# Editing a minibinder against a Janthinobacterium DUF3806 protein

The target is a DUF3806 domain-containing protein from Janthinobacterium.

Target sequence: MLSYEQEQLLQQSQTAFDAYYDALGASLVNFVERLGIQPAHEVLTNAAEYLPYIDAAMRTIVIRDESWQWVKTMLGYFIGEYFVQGHAGCWYVETRAESPHFCRTMVGGFEHGLPADAAINPEALALEFLGQSVPRELAALIAQAQARAA

Starting minibinder sequence: SLSSEITKGLTLDDRLMTLKKAKELLEELGFKNDTDDKSNVLTDDELELVEKGRKIFKKLVGGYPPEKAENMVELFVFFAKQYIVMKRRKPKN

All structures here are predicted, and the binding outcomes are computed from them rather than measured.

## Round 1: L75→Y

What happens when L75, in the binder's third helix, becomes tyrosine?

Result: L75→Y is predicted to diminish binding. In the starting design, the leucine rests against target H41. With tyrosine, the binder cannot be placed reliably, so its new contacts are unknown. A larger, more polar ring may fit this spot poorly. The starting design remains the parent, the best design so far and the base for new edits.

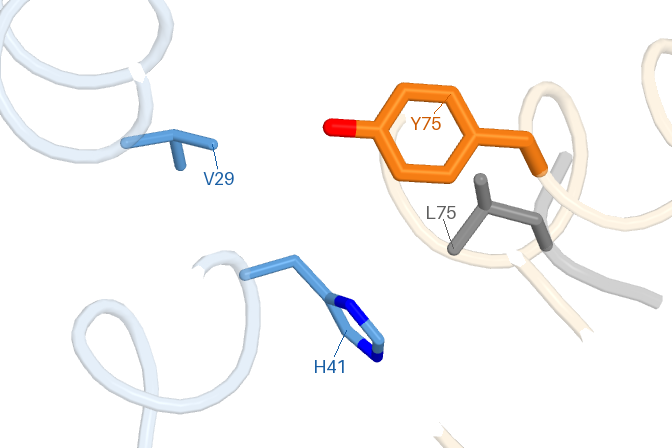
L75→Y near target V29 and H41, with the old side chain in gray, the new one in orange and target residues in blue. Dashes in these pictures mark polar contacts in a single prediction; the text follows the consensus of the predictions, so the two can differ.

## Round 2: L75→A and F78→Y

How does the third helix take L75→A together with F78→Y?

Result: Predicted binding is much weaker, and the pair is dropped. In the parent, binder L75 and F78 both lean on target H41, and F78 also meets target T45. The variant has no dependable bound arrangement. Alanine removes nonpolar surface, while tyrosine adds a hydroxyl that can be costly to bury. Either or both could be responsible.

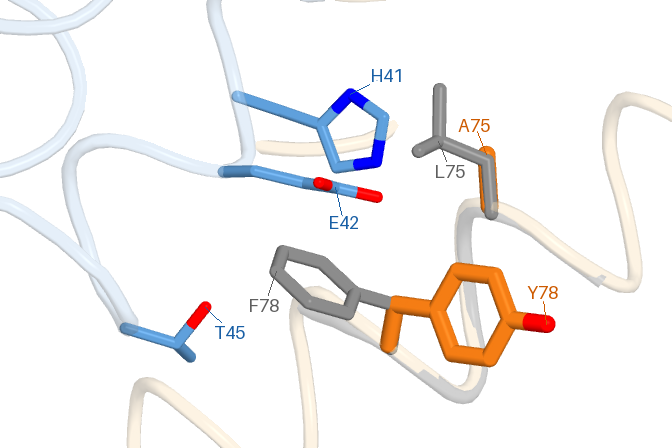
L75→A and F78→Y, overlaid on the parent's pose, with target H41, E42 and T45.

## Round 3: D37→T and K59→D

What comes of pairing D37→T, in a binder loop, with K59→D, in the second helix?

Result: The pair is predicted to boost binding, and both edits enter the parent. Neither position holds a lasting contact with the target, before or after, and the salt bridge from binder K87 to target D22 disappears. The contacts do not explain the gain, and neither edit can be credited alone.

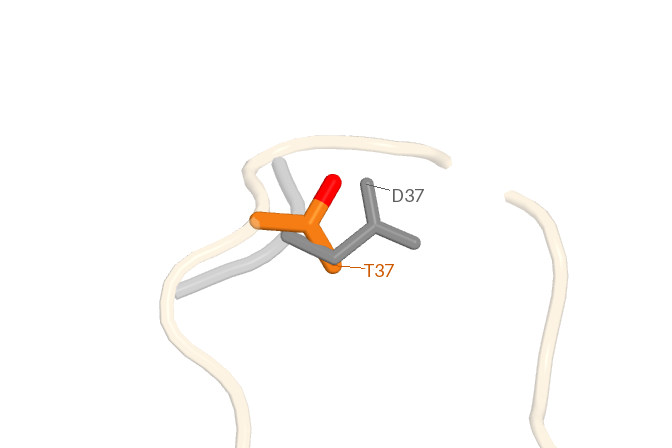
D37→T, with no target residue near enough to draw.

## Round 4: L19→T

Does it matter if L19, in the binder's first helix, becomes threonine?

Result: L19→T is computed to be highly unfavorable, so leucine stays. It lies against target A26, a small residue that a longer nonpolar side chain can cover well. With threonine, the model finds no convincing placement for the binder. Threonine is shorter, more polar and less suited to a helix, so it may weaken both the contact and the structure behind it.

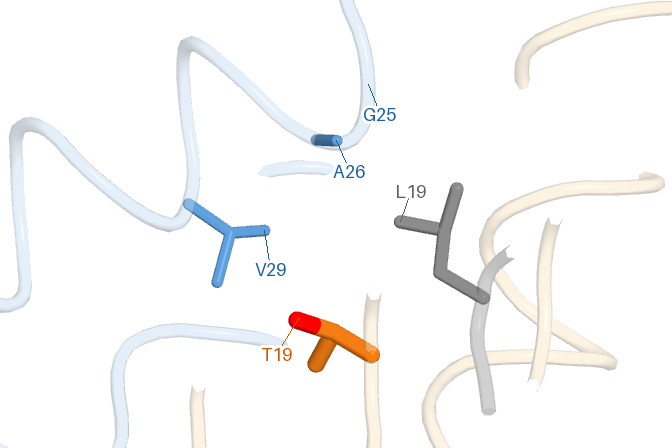
L19→T with target G25, A26 and V29.

## Round 5: R15→E and R89→D

What if two binder arginines turn acidic, through R15→E in the first helix and R89→D in the C-terminal loop?

Result: The calculation strongly disfavors the pair, and the parent stands. Binder R15 forms a salt bridge with target E33. Binder R89 forms one with target E81, touches target V84 and shares a backbone hydrogen bond with target W91. The variant's position is uncertain, but both edits would put negative charge near a target glutamate, making repulsion a plausible cause.

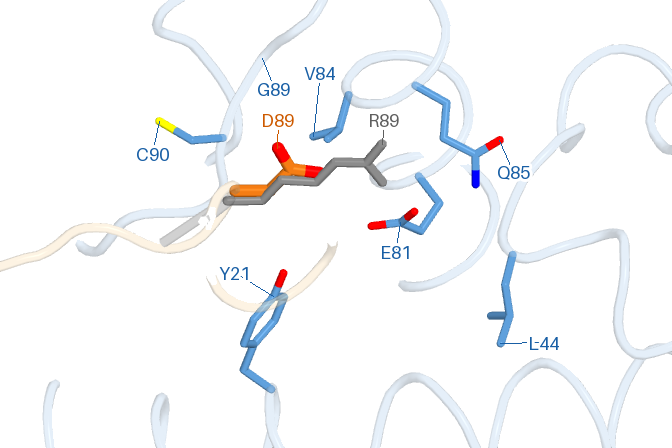
R89→D, overlaid on the parent's pose, with target Y21, L44, E81, V84, Q85, G89 and C90.

## Round 6: L2→I and R89→Y

How do L2→I and R89→Y, near opposite ends of the binder chain, fare together?

Result: They are predicted to be very harmful, and neither is kept. The parent's L2 sits against target Y50, and the variant cannot be docked with confidence. Isoleucine preserves nonpolar character with different branching, whereas tyrosine gives up the charge that pairs with target E81. The second change is chemically larger, though this round cannot separate their effects.

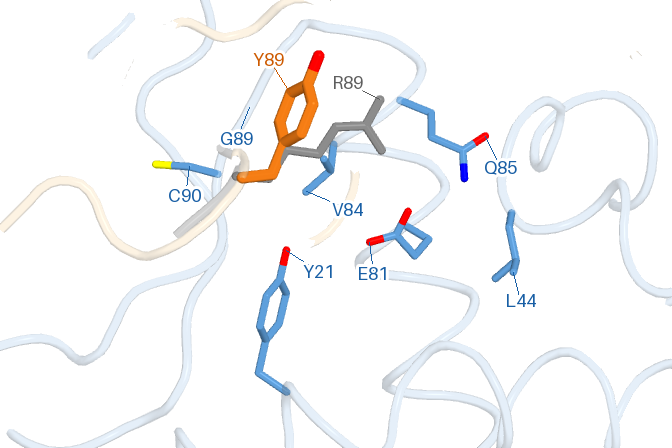
R89→Y among target Y21, L44, E81, V84, Q85, G89 and C90.

## Round 7: L2→P

What does L2→P do on its own in the binder's N-terminal loop?

Result: Predicted binding is about the same, and the parent keeps leucine. Proline gives up the contact with target Y50 and only grazes target Q38 and P39. The Y50 contact therefore looks dispensable. That points toward R89→Y as the trouble in round 6, although proline and isoleucine need not behave alike.

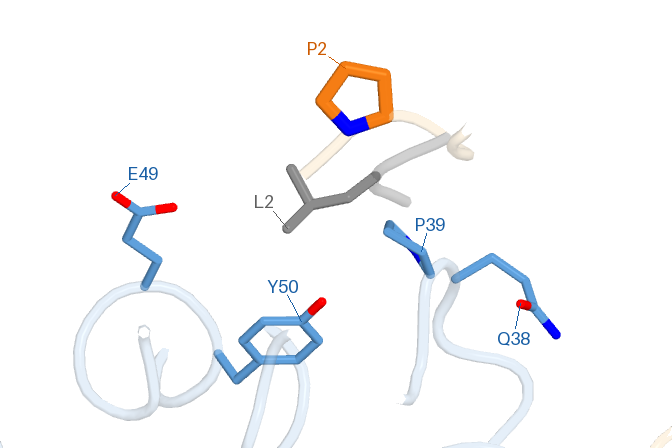
L2→P with target Q38, P39, E49 and Y50.

## Round 8: L75→Q

Back in the binder's third helix, what is the effect of L75→Q?

Result: The edit is predicted to diminish binding sharply and is discarded. Glutamine is close to leucine in size but would offer a polar amide to target H41, and no reliable complex emerges. Since tyrosine also loses ground here, as does alanine within a pair, the position seems to need both leucine's shape and its nonpolar surface.

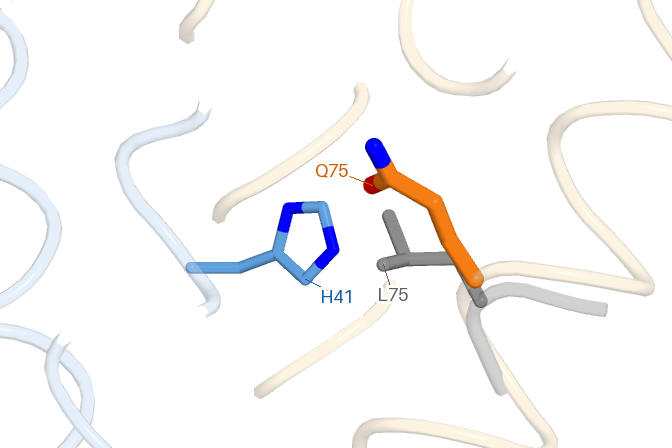
L75→Q beside target H41.

## Round 9: F78→H and R89→I

What follows from F78→H in the third helix plus R89→I in the C-terminal loop?

Result: The combination is computed to be very unfavorable, leaving the parent in place. The model cannot settle where this variant sits. Histidine would bring a smaller, more polar ring to target H41 and T45, and isoleucine cannot form a salt bridge with target E81. Either change could account for the loss.

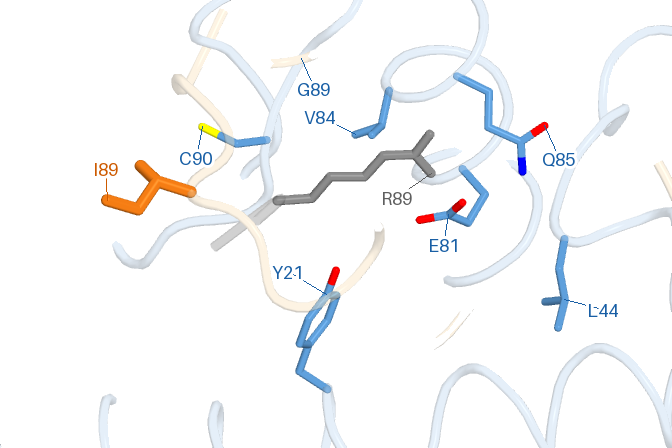
R89→I, overlaid on the parent's pose, with target Y21, L44, E81, V84, Q85, G89 and C90.

## Round 10: R15→I

How does the binder respond to R15→I in its first helix?

Result: Predicted binding is much stronger, and this variant becomes the parent. The salt bridge to target E33 is gone, and isoleucine merely brushes target V29. So light a contact hardly explains so large a gain. Perhaps a compact nonpolar group suits the surface near that valine better than a long, flexible arginine, which is costly to hold still and strip of water. Losing this salt bridge is thus unlikely, by itself, to explain round 5.

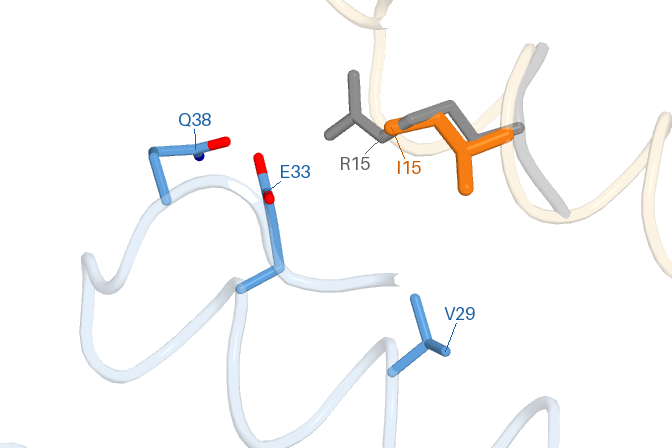
R15→I with target V29, E33 and Q38.

## Round 11: Q82→A

What happens when Q82→A shortens a side chain in the binder's third helix?

Result: The edit is predicted to be helpful and is carried forward. Glutamine hydrogen-bonds to the backbone of target L44 and lies against target T45, while alanine only skims the two. Elsewhere, binder L16 gains contact with target V29, and binder F78 with target E42. The smaller, helix-friendly residue may let the first and third helices settle more snugly, outweighing the lost hydrogen bond.

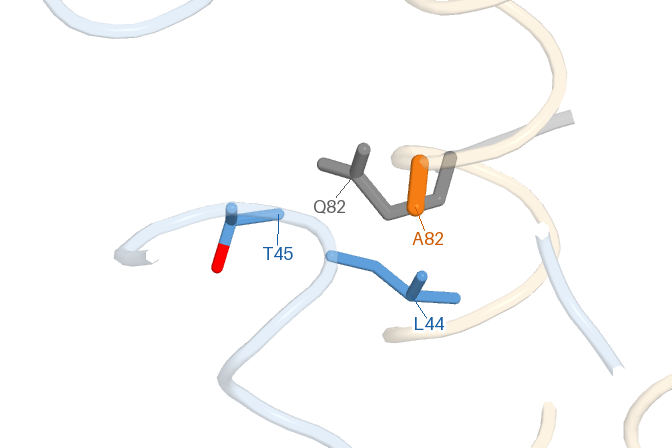
Q82→A next to target L44 and T45.

## Round 12: N33→D

Does N33→D, in a binder loop, make a difference?

Result: It is predicted to be harmless but brings no clear gain, so it is not adopted. Neither asparagine nor aspartate engages the target consistently, which probably explains why the added negative charge matters so little.

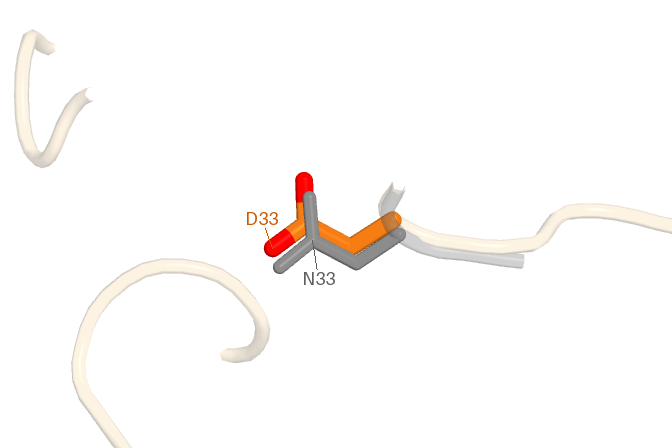
N33→D, with no target residue close enough to appear.

## Round 13: K90→M

What is the effect of K90→M in the binder's C-terminal loop?

Result: The edit is computed to be roughly neutral, and lysine stays. Lysine lays its hydrocarbon stem against target F17 and Y21 and pairs its charge with target D18. Methionine keeps the aromatic contacts without the salt bridge, while binder L2 picks up target Q38 and binder P91 picks up target F17. Covering the rings may matter more than the charge, or the new contacts may compensate.

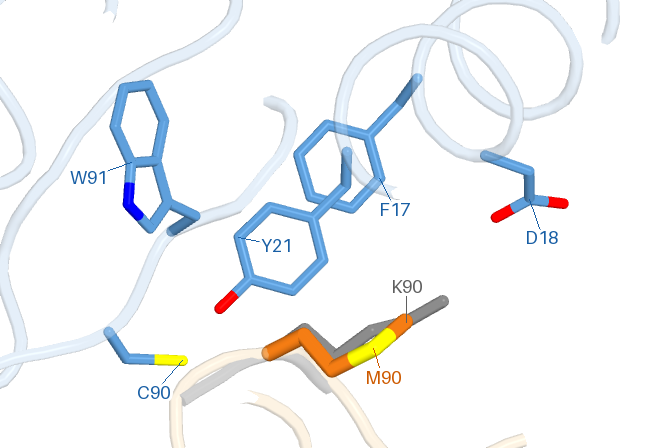
K90→M with target F17, D18, Y21, C90 and W91.

## Round 14: L16→F and R89→F

How do two phenylalanines fare, with L16→F in the first helix and R89→F in the C-terminal loop?

Result: The pair is heavily disfavored by the calculation and is set aside. Binder position 16 shifts from target A26 and V29 to V29 and N30. At binder position 89, phenylalanine keeps the contact with target V84 and the backbone bond to target W91, and adds target A88. However, it loses the hydrogen bond that arginine makes to the V84 backbone in this parent.

Elsewhere, binder P91 gains target W91, but binder T7 loses target H41, binder L19 loses target G25, and binder K38 loses its salt bridge to target E111. Such scattered changes suggest that one or both rings nudge the whole binder out of position.

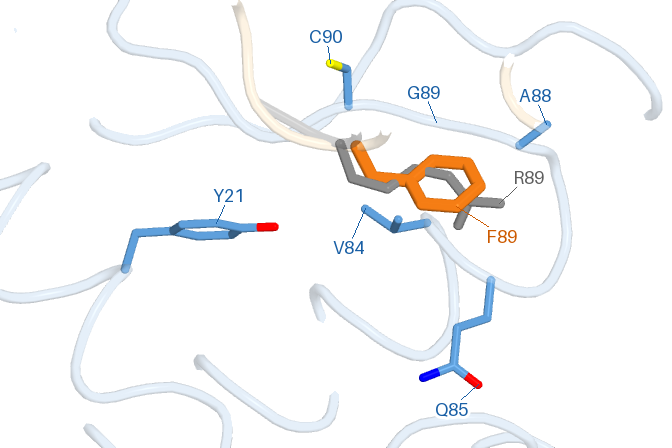
R89→F with target Y21, V84, Q85, A88, G89 and C90.

## Round 15: K38→Y

What does K38→Y do in the loop between the binder's first two helices?

Result: Predicted binding is far weaker, so the parent is retained. Lysine nestles against target A88, G89, C90 and E111, hydrogen-bonds to the backbone of target G109 and forms a salt bridge with E111. Tyrosine holds no stable contact with the target, and binder L16 also loses target V29. This site appears to suit a slender side chain with a positive tip.

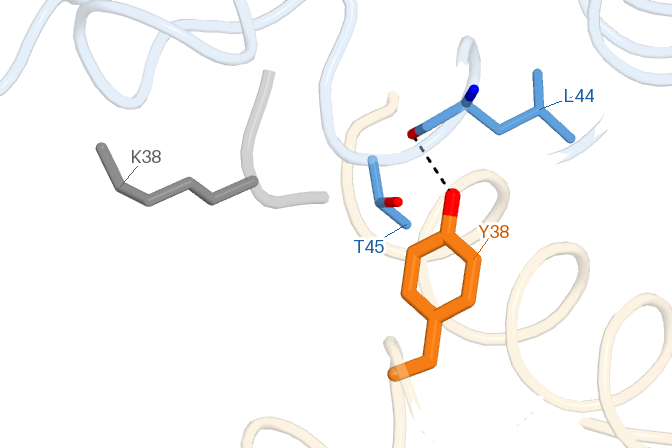
K38→Y, with the parent overlaid on the variant's pose and target L44 and T45 drawn.

## Round 16: K90→H and P91→R

What if neighbors in the C-terminal loop change together, as K90→H and P91→R?

Result: Predicted binding is essentially unchanged, and neither edit is taken up. Histidine stays against target F17 and Y21 and adds target W91, but lacks the salt bridge to target D18. Arginine retains proline's contact with target Y92 and gains a backbone hydrogen bond to W91, possibly because it has the backbone NH that proline lacks.

Binder R89 also gains a backbone hydrogen bond to target Y21, and binder N93 reaches target Q14, while binder M86 stops nestling against Y21. The gains and losses seem to cancel.

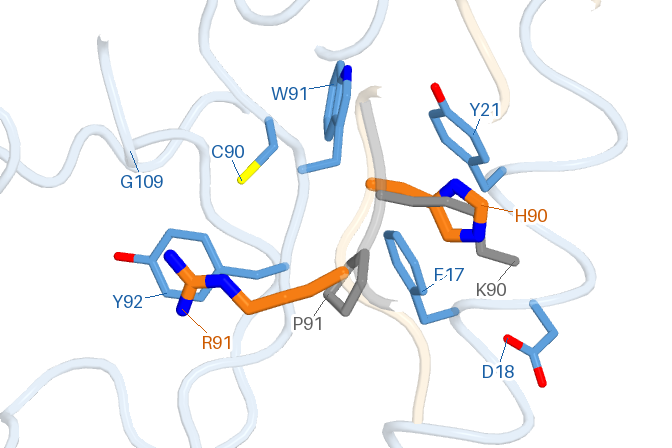
K90→H and P91→R with target F17, D18, Y21, C90, W91, Y92 and G109.

## Round 17: K38→E

How does reversing a binder loop's charge at one position, with K38→E, play out?

Result: The edit is predicted to be harmful and is not kept. Lysine's contacts give way to a glutamate close to target E111, where the like charges probably repel. Binder M86 also loses its packing with target Y21. Together with the tyrosine variant, this suggests that lysine's positive tip matters here.

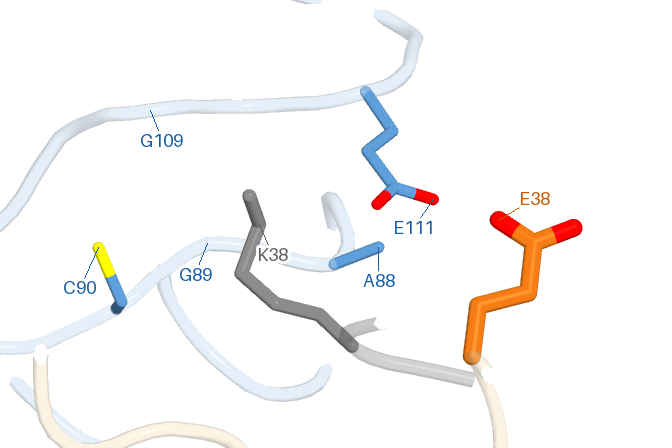
K38→E with target A88, G89, C90, G109 and E111.

## What this target wants from a binder

The best design is the parent that emerges from round 11, carrying R15→I, D37→T, K59→D and Q82→A. Its predicted binding is much stronger than the starting design's, and its interface is modelled with confidence.

Final sequence: SLSSEITKGLTLDDILMTLKKAKELLEELGFKNDTDTKSNVLTDDELELVEKGRKIFKDLVGGYPPEKAENMVELFVFFAKAYIVMKRRKPKN

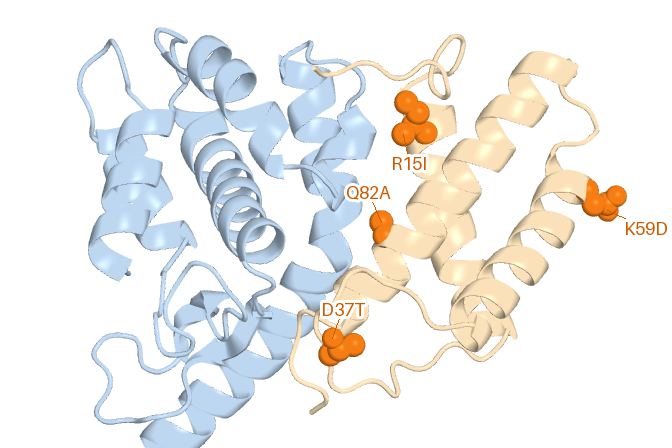
The final complex, with the target in pale blue, the binder in pale orange and side chains that differ from the start as orange spheres.

The predictions favor nonpolar faces on the binder's first and third helices. Binder L16 and L19 cover target G25, A26 and V29, while binder L75, F78 and F79 gather around target H41. Single edits support leucine at 19 and 75. The case for L16 and F78 rests on paired edits, and F79 is untested. Isoleucine at 15 and alanine at 82 are favored over the longer polar originals, even at the cost of a salt bridge or hydrogen bond.

In the binder's loops, the calculation favors lysine at 38, reaching target G109 and E111. Arginine at 89, beside target V84 and W91, also looks worth keeping: every variant replacing it fares far worse, though each carries a second edit. Binder positions 2, 33, 90 and 91 show more tolerance, with every residue tried at 90 still covering target F17 and Y21. Binder T37 and D59 are favored as a pair, for reasons the contacts do not reveal.

The predictions argue against threonine at binder position 19, polar or bulky replacements at 75, tyrosine or negative charge at 38, and making 15 and 89 acidic together.